Nanobody variants against a bacterial HTH merR-type domain-containing protein

The nanobody covers a largely helical surface of its target, a bacterial HTH merR-type domain-containing protein, where exposed tyrosines lie beside basic side chains and short loops. All structures and binding outcomes described here come from computation rather than measurement.

Target sequence: MDIKKLYYSIGEVSKMTGLKQYVLRYWETEFKQLKPQKNRSGNRTYRQADIDTILTIKSLLYDKKFTIVGARKQLNSGVEGMGDGEEGSTSSGMSEKQKTALGEIKEELQKILDIIAE

Starting nanobody sequence: EVQLLESGGGLVQPGGSLRLSCAASGFTFSKSWMSWVRQAPGKGPEWVSAINKDGSPGDYADSVKGRFTISRDNSKNTLYLQMNSLRAEDTAVYYCAKIVFGGIPKTDRRGQGTLVTVSS

Folding the sequences together gives this model.
Amino acid sequence: MDIKKLYYSIGEVSKMTGLKQYVLRYWETEFKQLKPQKNRSGNRTYRQADIDTILTIKSLLYDKKFTIVGARKQLNSGVEGMGDGEEGSTSSGMSEKQKTALGEIKEELQKILDIIAE
Amino acid sequence: EVQLLESGGGLVQPGGSLRLSCAASGFTFSKSWMSWVRQAPGKGPEWVSAINKDGSPGDYADSVKGRFTISRDNSKNTLYLQMNSLRAEDTAVYYCAKIVFGGIPKTDRRGQGTLVTVSS
Repeated sequence: MDIKKLYYSIGEVSKMTGLKQYVLRYWETEFKQLKPQKNRSGNRTYRQADIDTILTIKSLLYDKKFTIVGARKQLNSGVEGMGDGEEGSTSSGMSEKQKTALGEIKEELQKILDIIAE
Repeated sequence: EVQLLESGGGLVQPGGSLRLSCAASGFTFSKSWMSWVRQAPGKGPEWVSAINKDGSPGDYADSVKGRFTISRDNSKNTLYLQMNSLRAEDTAVYYCAKIVFGGIPKTDRRGQGTLVTVSS
């Protein structure tokens, strides 16, 4: 029986995504949506949601050819939306259109990830 | 103008060690992520290692993990590569490079490199 992992190391994520570890570390500094937790030893631990975010960023930069600045604006515009105006942090919400677009990108990338992760 | 000057290469026997240096100028070194790239004779360039601006433990190609250590001294605008347990396949010209993160990461090599020859 193959038990699905809950947490992945940066090395595992690097192999899964095809991205070097320094790229993953750099994206943490540039994209507020990517904030993996660290374990007690100080090593990064990634959950599936973190991996999904990485794949979205990869698609924006590699497939859609955004610059990092452009990709950040695209993702930040998605968190400011008509669909959710939170008190005290309304700028953190995403519009319904942007949530839908992000979901579609995530689905495409998950299919590619399933092929590569062998 | 970005300038990178590699040094410290030479002839060494298998199992030996070398420490490469890269003197940087013409940009804010302390804000830049840096990389070592090598190119063996007749081969394409090969990424070796990268280090963030603060000098955190670097990222390494599998072929050099455990043998090479990247480091930097921001007060001296200098990047280092400590190479231990050298093998014949490590023979190459080694270049330091600034990493450009505008989209897909790219290494921006500007120097002549420093030749490392590992021969028995």

Numbering is sequential along each chain and follows no antibody scheme. In the starting model, target Y22 is surrounded by binder W33 in CDR1, W47 in the framework, A50 and D59 in CDR2, and I99 and F101 in CDR3. CDR3 also reaches target V23, Y26, Y62 and I68. Each step makes mutations in the binder, starting from the running best, which is initially this design.

The first step, I99T/I104Q, replaces CDR3 isoleucines that rest against target Y22 and Y62, respectively. Modelled in complex with the target, the variant is seemingly a weaker binder, and it is set aside. It has no reliable pose. Polar side chains may cover the tyrosine rings less well, though the two effects cannot be separated.

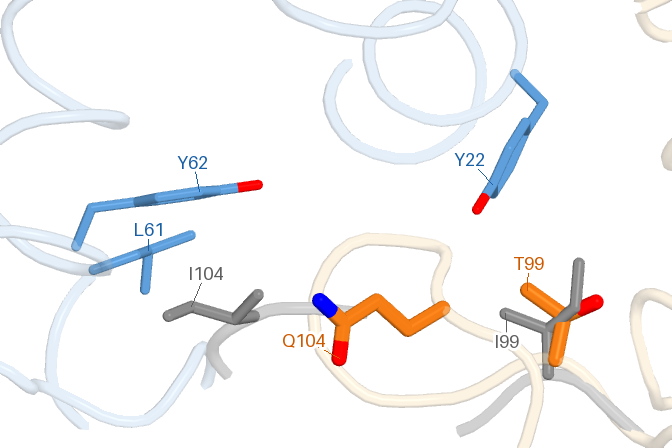
I99T/I104Q on the earlier pose, with old side chains in gray, new ones in orange and target Y22, L61 and Y62 in blue. These views use one predicted model apiece and draw its polar contacts as dashes; the text follows the consensus of the predictions, so the two can differ.

The next step, I104P, changes only the isoleucine that touches target Y62. Predicted affinity relative to the running best falls, so I104 stays. The variant cannot be placed with confidence, but proline restricts the backbone and may not suit CDR3 as it is arranged in this design.

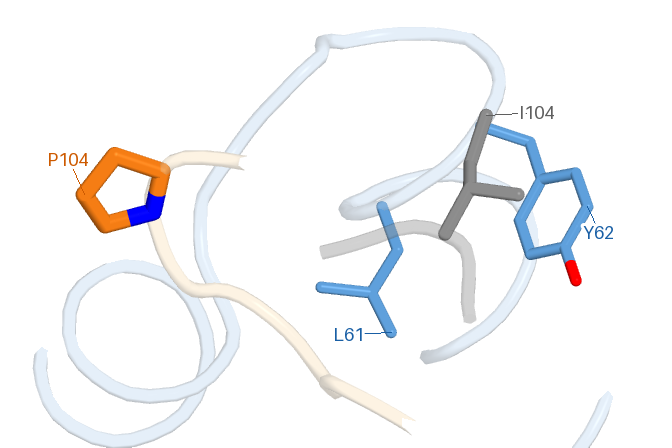
I104P on the earlier pose, beside target L61 and Y62.

D59W/I104P pairs the same mutation near target Y62 with replacement of the CDR2 aspartate, which contacts target Q21 and Y22 and hydrogen-bonds to their backbone. With both in place, predicted binding falls, and the starting design stands. No dependable pose emerges. Since the proline alone is already unfavorable here, the result says little about the tryptophan.

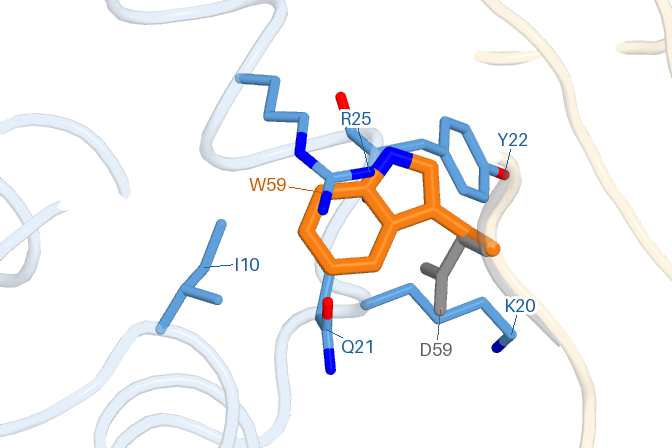
D59W on the earlier pose, near target K20, Q21, Y22 and R25.

D59W/T107F again replaces the aspartate at target Q21 and Y22, along with a CDR3 threonine that has no consistent target contact. The modelled variant is seemingly a much stronger binder and becomes the running best. In a shifted pose, W59 lies against target Q21, Y22 and R25, while binder F107 and P105 gain contact with Y22. Binder G102 loses its backbone hydrogen bond to target I68. Added aromatic packing probably outweighs the lost hydrogen bonds, although this step isolates neither mutation.

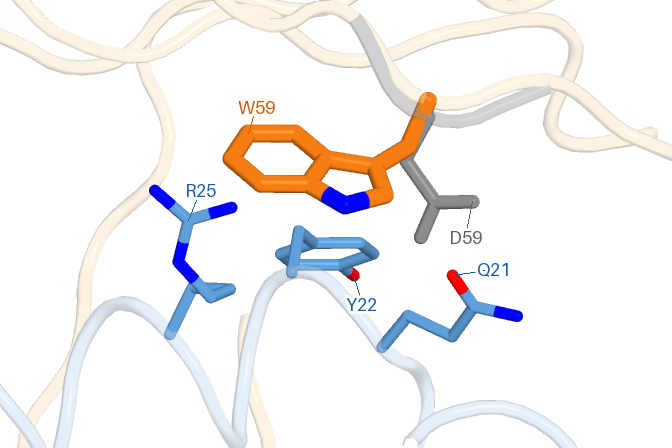
D59W with target Q21, Y22 and R25, the old binder laid onto the new pose.

W59P/I99Y exchanges the tryptophan on target Q21, Y22 and R25 and the CDR3 isoleucine on Y22. Predicted affinity relative to the running best falls sharply, and neither mutation is kept. The pose is uncertain. Proline would remove a broad packing face, and tyrosine may crowd the space around target Y22.

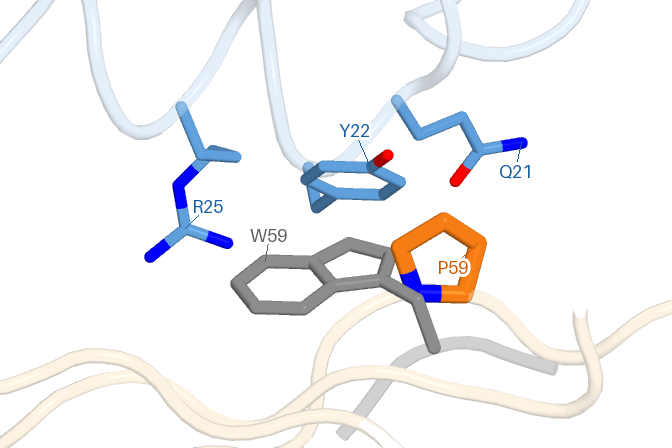
W59P on the earlier pose, beside target Q21, Y22 and R25.

F101M/G103N alters a CDR3 phenylalanine that contacts target Y22 and Y26 and a glycine that only grazes target L61 and Y62. With the pair in place, computed binding drops steeply, and the running best is unchanged. No trustworthy pose shows why, but losing either the ring or the backbone freedom of glycine could contribute.

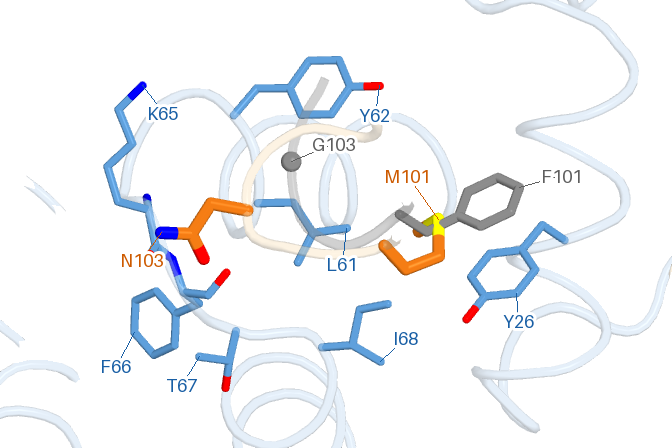
F101M/G103N on the earlier pose, near target Y26, L61, Y62 and K65 through I68.

I104P is now made in the design carrying W59 and F107, where I104 still leans on target Y62. The variant, modelled with the target, is seemingly a far weaker binder and is dropped. Its placement is unresolved, and this loop arrangement may also accommodate proline poorly.

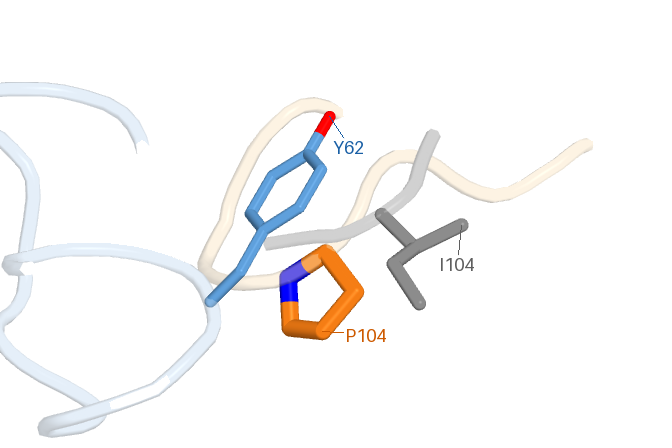
I104P on the earlier pose, next to target Y62.

W59Y/P105W puts a smaller aromatic at the position covering target Q21, Y22 and R25, and replaces the CDR3 proline that meets target Y22 and V23. Predicted affinity falls far below that of the running best, which is retained. No firm pose is obtained. Reduced coverage at position 59 and excess bulk at 105 are both possible causes.

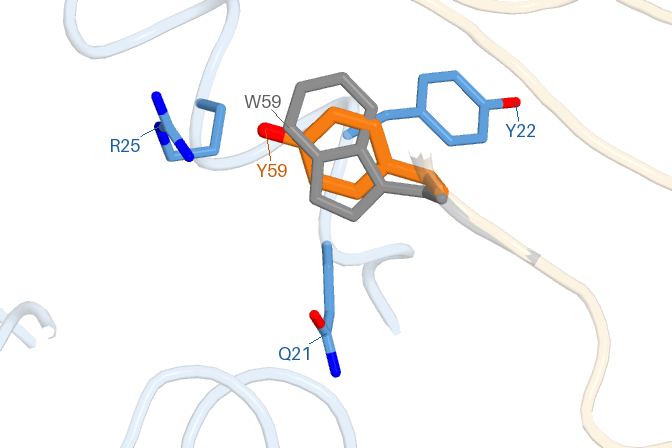
W59Y on the earlier pose, beside target Q21, Y22 and R25.

P57E/F101R introduces charges at a CDR2 proline lying against target R25 and at the phenylalanine on target Y22 and Y26. With these in place, predicted binding rises, and the variant becomes the running best. The binder adopts a different pose, in which E57 forms a salt bridge with target R25 and R101 has no persistent target contact. The charge pair is a plausible source of the gain, but its effect cannot be separated from that of F101R and the new pose.

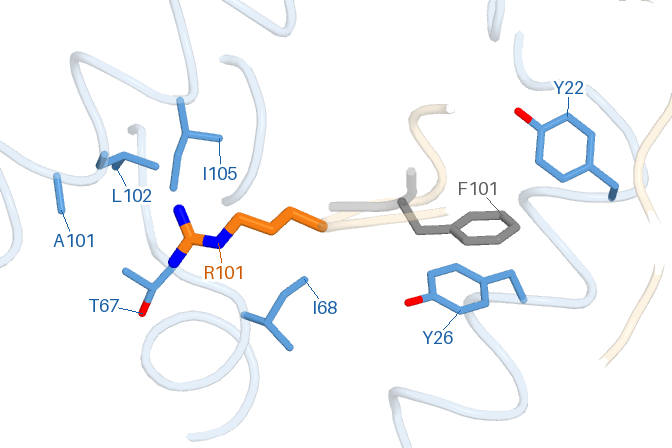
F101R, shown with target residues including Y22, Y26, T67 and I68.

I104P is next made in this background, where binder I104 contacts target I112. In the modelled complex, the variant is seemingly a much stronger binder, and it is carried forward. The pose shifts and P104 settles against target Y62. Binder R101 gains a hydrogen bond from its backbone to target W27, while binder G102 loses one. R101 also lies against target L61 and hydrogen-bonds to its backbone. The proline that was unfavorable earlier may now hold CDR3 in a shape that lets the arginine engage.

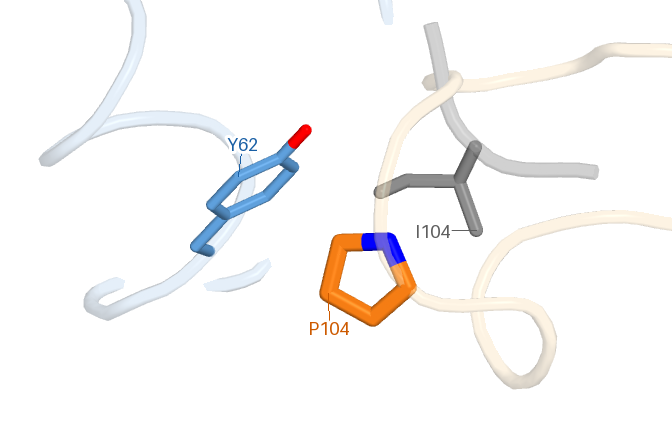
I104P with target Y62, the old binder laid onto the new pose.

W59D/R101F restores two starting residues. W59 covers target Q21, Y22 and R25, while R101 hydrogen-bonds to the backbone of target L61, K65 and F66 and, through its own backbone, to W27. Predicted affinity relative to the running best falls, and the pair is not kept. In a shifted pose, D59 again bonds to the backbone of target Q21 and Y22, F101 returns to Y22 and Y26, and binder E57 gains a salt bridge with target R44. These contacts apparently do not offset the losses, which include backbone hydrogen bonds from binder V100 and G102 to target Y26 and Y62.

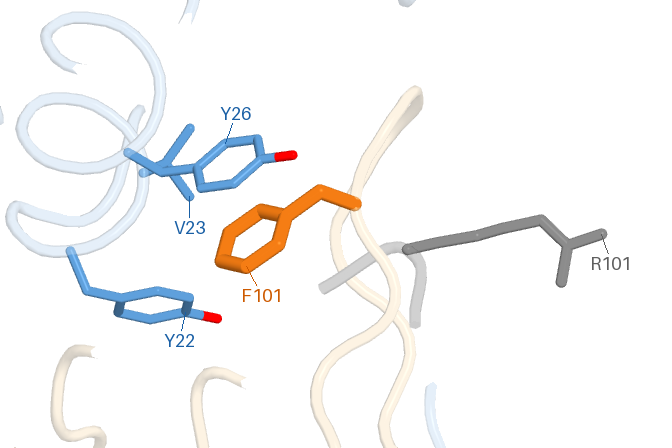
R101F with target Y22, V23 and Y26, the old binder laid onto the new pose.

W59D alone takes the tryptophan off target Q21, Y22 and R25. With it in place, predicted binding falls sharply, so W59 stays. The aspartate touches target Y22, bonds to its backbone and forms a salt bridge with R25, which suggests that broad ring packing is worth more here than these polar contacts. The loss is larger than with W59D/R101F, so the preferences at positions 59 and 101 appear to be linked.

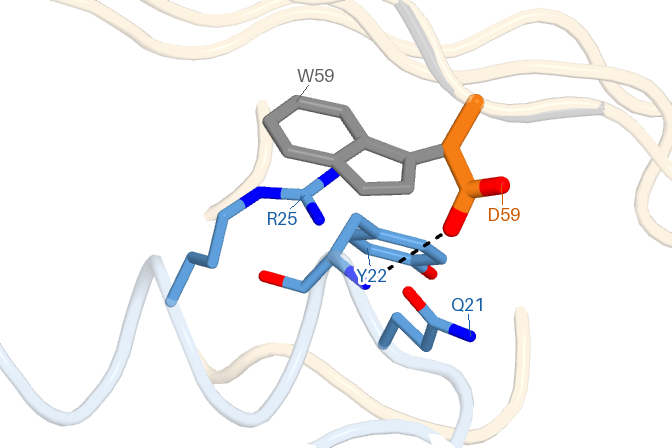
W59D with target Q21, Y22 and R25, the old binder laid onto the new pose.

R101Y replaces the arginine that links CDR3 to target W27, L61, K65 and F66. The modelled variant is seemingly a far weaker binder and is set aside. As the pose shifts, Y101 keeps the backbone bond to target W27 and contacts I68, but no longer bonds to the target backbone. Binder G102 and F107 also lose their hold on target Y62. Tyrosine probably cannot replace an arginine tip that donates hydrogen bonds to clustered carbonyls.

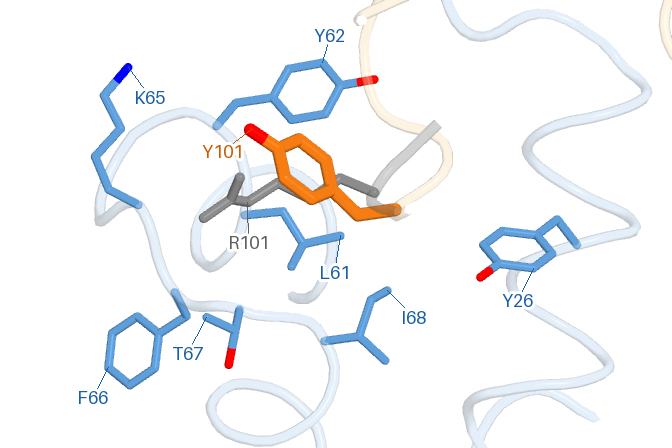
R101Y, shown with target Y26, L61, Y62 and K65 through I68.

G102M/F107E changes the CDR3 glycine whose backbone bonds to target Y62 and the phenylalanine now resting on target Y62 and K65. Computed affinity falls far below that of the running best, and both mutations are dropped. In a shifted pose, M102 only brushes target Y62 and L113, and E107 finds no stable partner. Binder V100 and R101 lose hydrogen bonds to target Y26, W27 and L61. Either added bulk at 102 or loss of the ring at 107 could unsettle the loop.

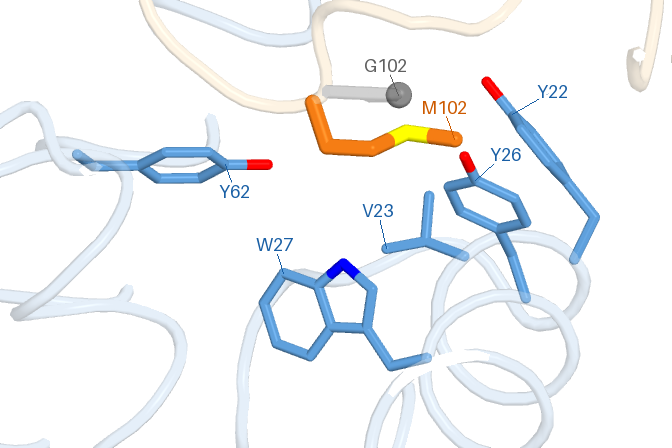
G102M with target Y22, V23, Y26, W27 and Y62, the old binder laid onto the new pose.

A50L/R101Y enlarges the CDR2 alanine against target Y22 and replaces the arginine at target W27, L61, K65 and F66. With both in place, predicted binding drops steeply, leaving the running best as it is. The variant has no reliable pose. Leucine might crowd target Y22, but R101Y alone causes a large loss, so the effect of A50L is unknown.

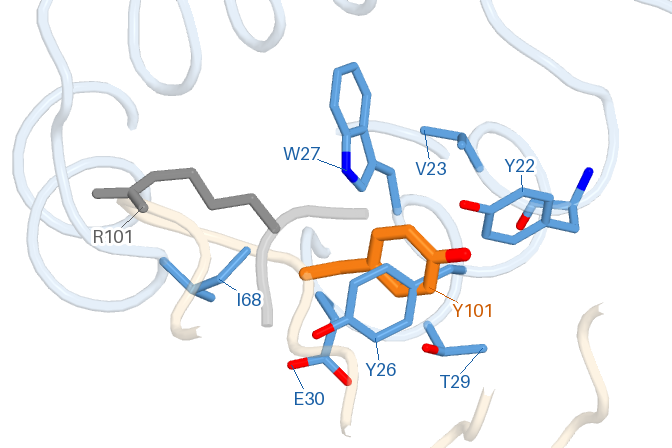
R101Y on the earlier pose, near target Y22, Y26, W27 and I68.

V100Y/G102Y places tyrosines at CDR3 positions whose backbones hydrogen-bond to target Y26 and Y62, respectively. Modelled in complex with the target, the variant is seemingly a much weaker binder and is not kept. Y100 retains the bond to target Y26, but the pose shifts and Y102 moves to target I68. Binder R101 loses its bond to target W27 and its packing on L61, and binder F107 leaves target Y62. Both variants that replace G102 disturb neighboring contacts, hinting that the loop needs glycine there, though neither isolates it.

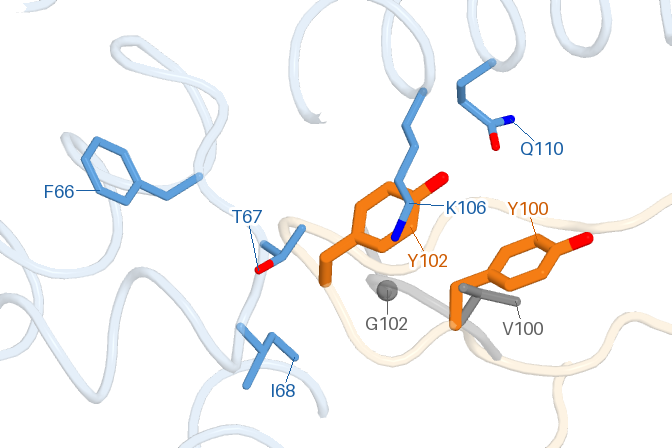
V100Y/G102Y with target F66, T67, I68, K106 and Q110, the old binder laid onto the new pose.

The best design overall is P57E/D59W/F101R/I104P/T107F. It is predicted to bind far more strongly than the starting design, and its interface is modelled with confidence.

Final nanobody sequence: EVQLLESGGGLVQPGGSLRLSCAASGFTFSKSWMSWVRQAPGKGPEWVSAINKDGSEGWYADSVKGRFTISRDNSKNTLYLQMNSLRAEDTAVYYCAKIVRGGPPKFDRRGQGTLVTVSS

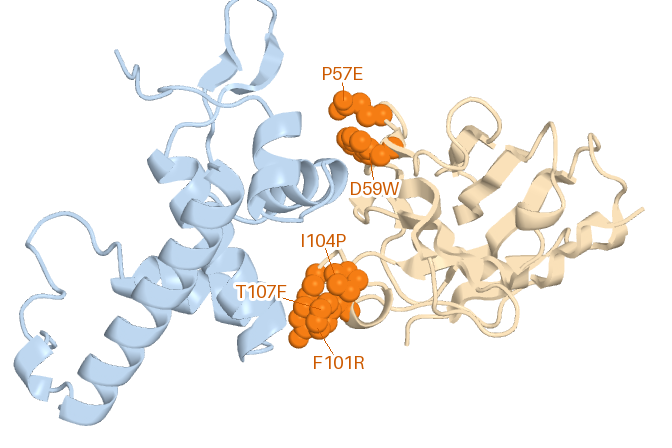
The whole final complex, with the target in pale blue, the binder in pale orange and side chains that differ from the start as orange spheres.

The predictions favor a binder that encloses target Y22 with nonpolar side chains, here W47, A50, W59 and I99, while W33 covers target R25 and Y26. A broad aromatic face at binder position 59 is the best supported of these preferences. An acidic residue at 57 complements target R25, although it is tested only as part of a pair.

In CDR3, the predictions favor arginine at 101 to reach the backbone of target L61, K65 and F66, with proline at 104 and, less certainly, phenylalanine at 107 against target Y62. The loop also uses the backbone of residues 100 through 103 to bond to target Y26, W27, Y62 and Y22, and its glycines are probably best retained. The changes to avoid are aspartate in place of W59, tyrosine in place of R101 and, tentatively, bulk at 102. Proline at 104 depends on its context: it is favored once E57 and R101 are present and disfavored in every variant tried without them.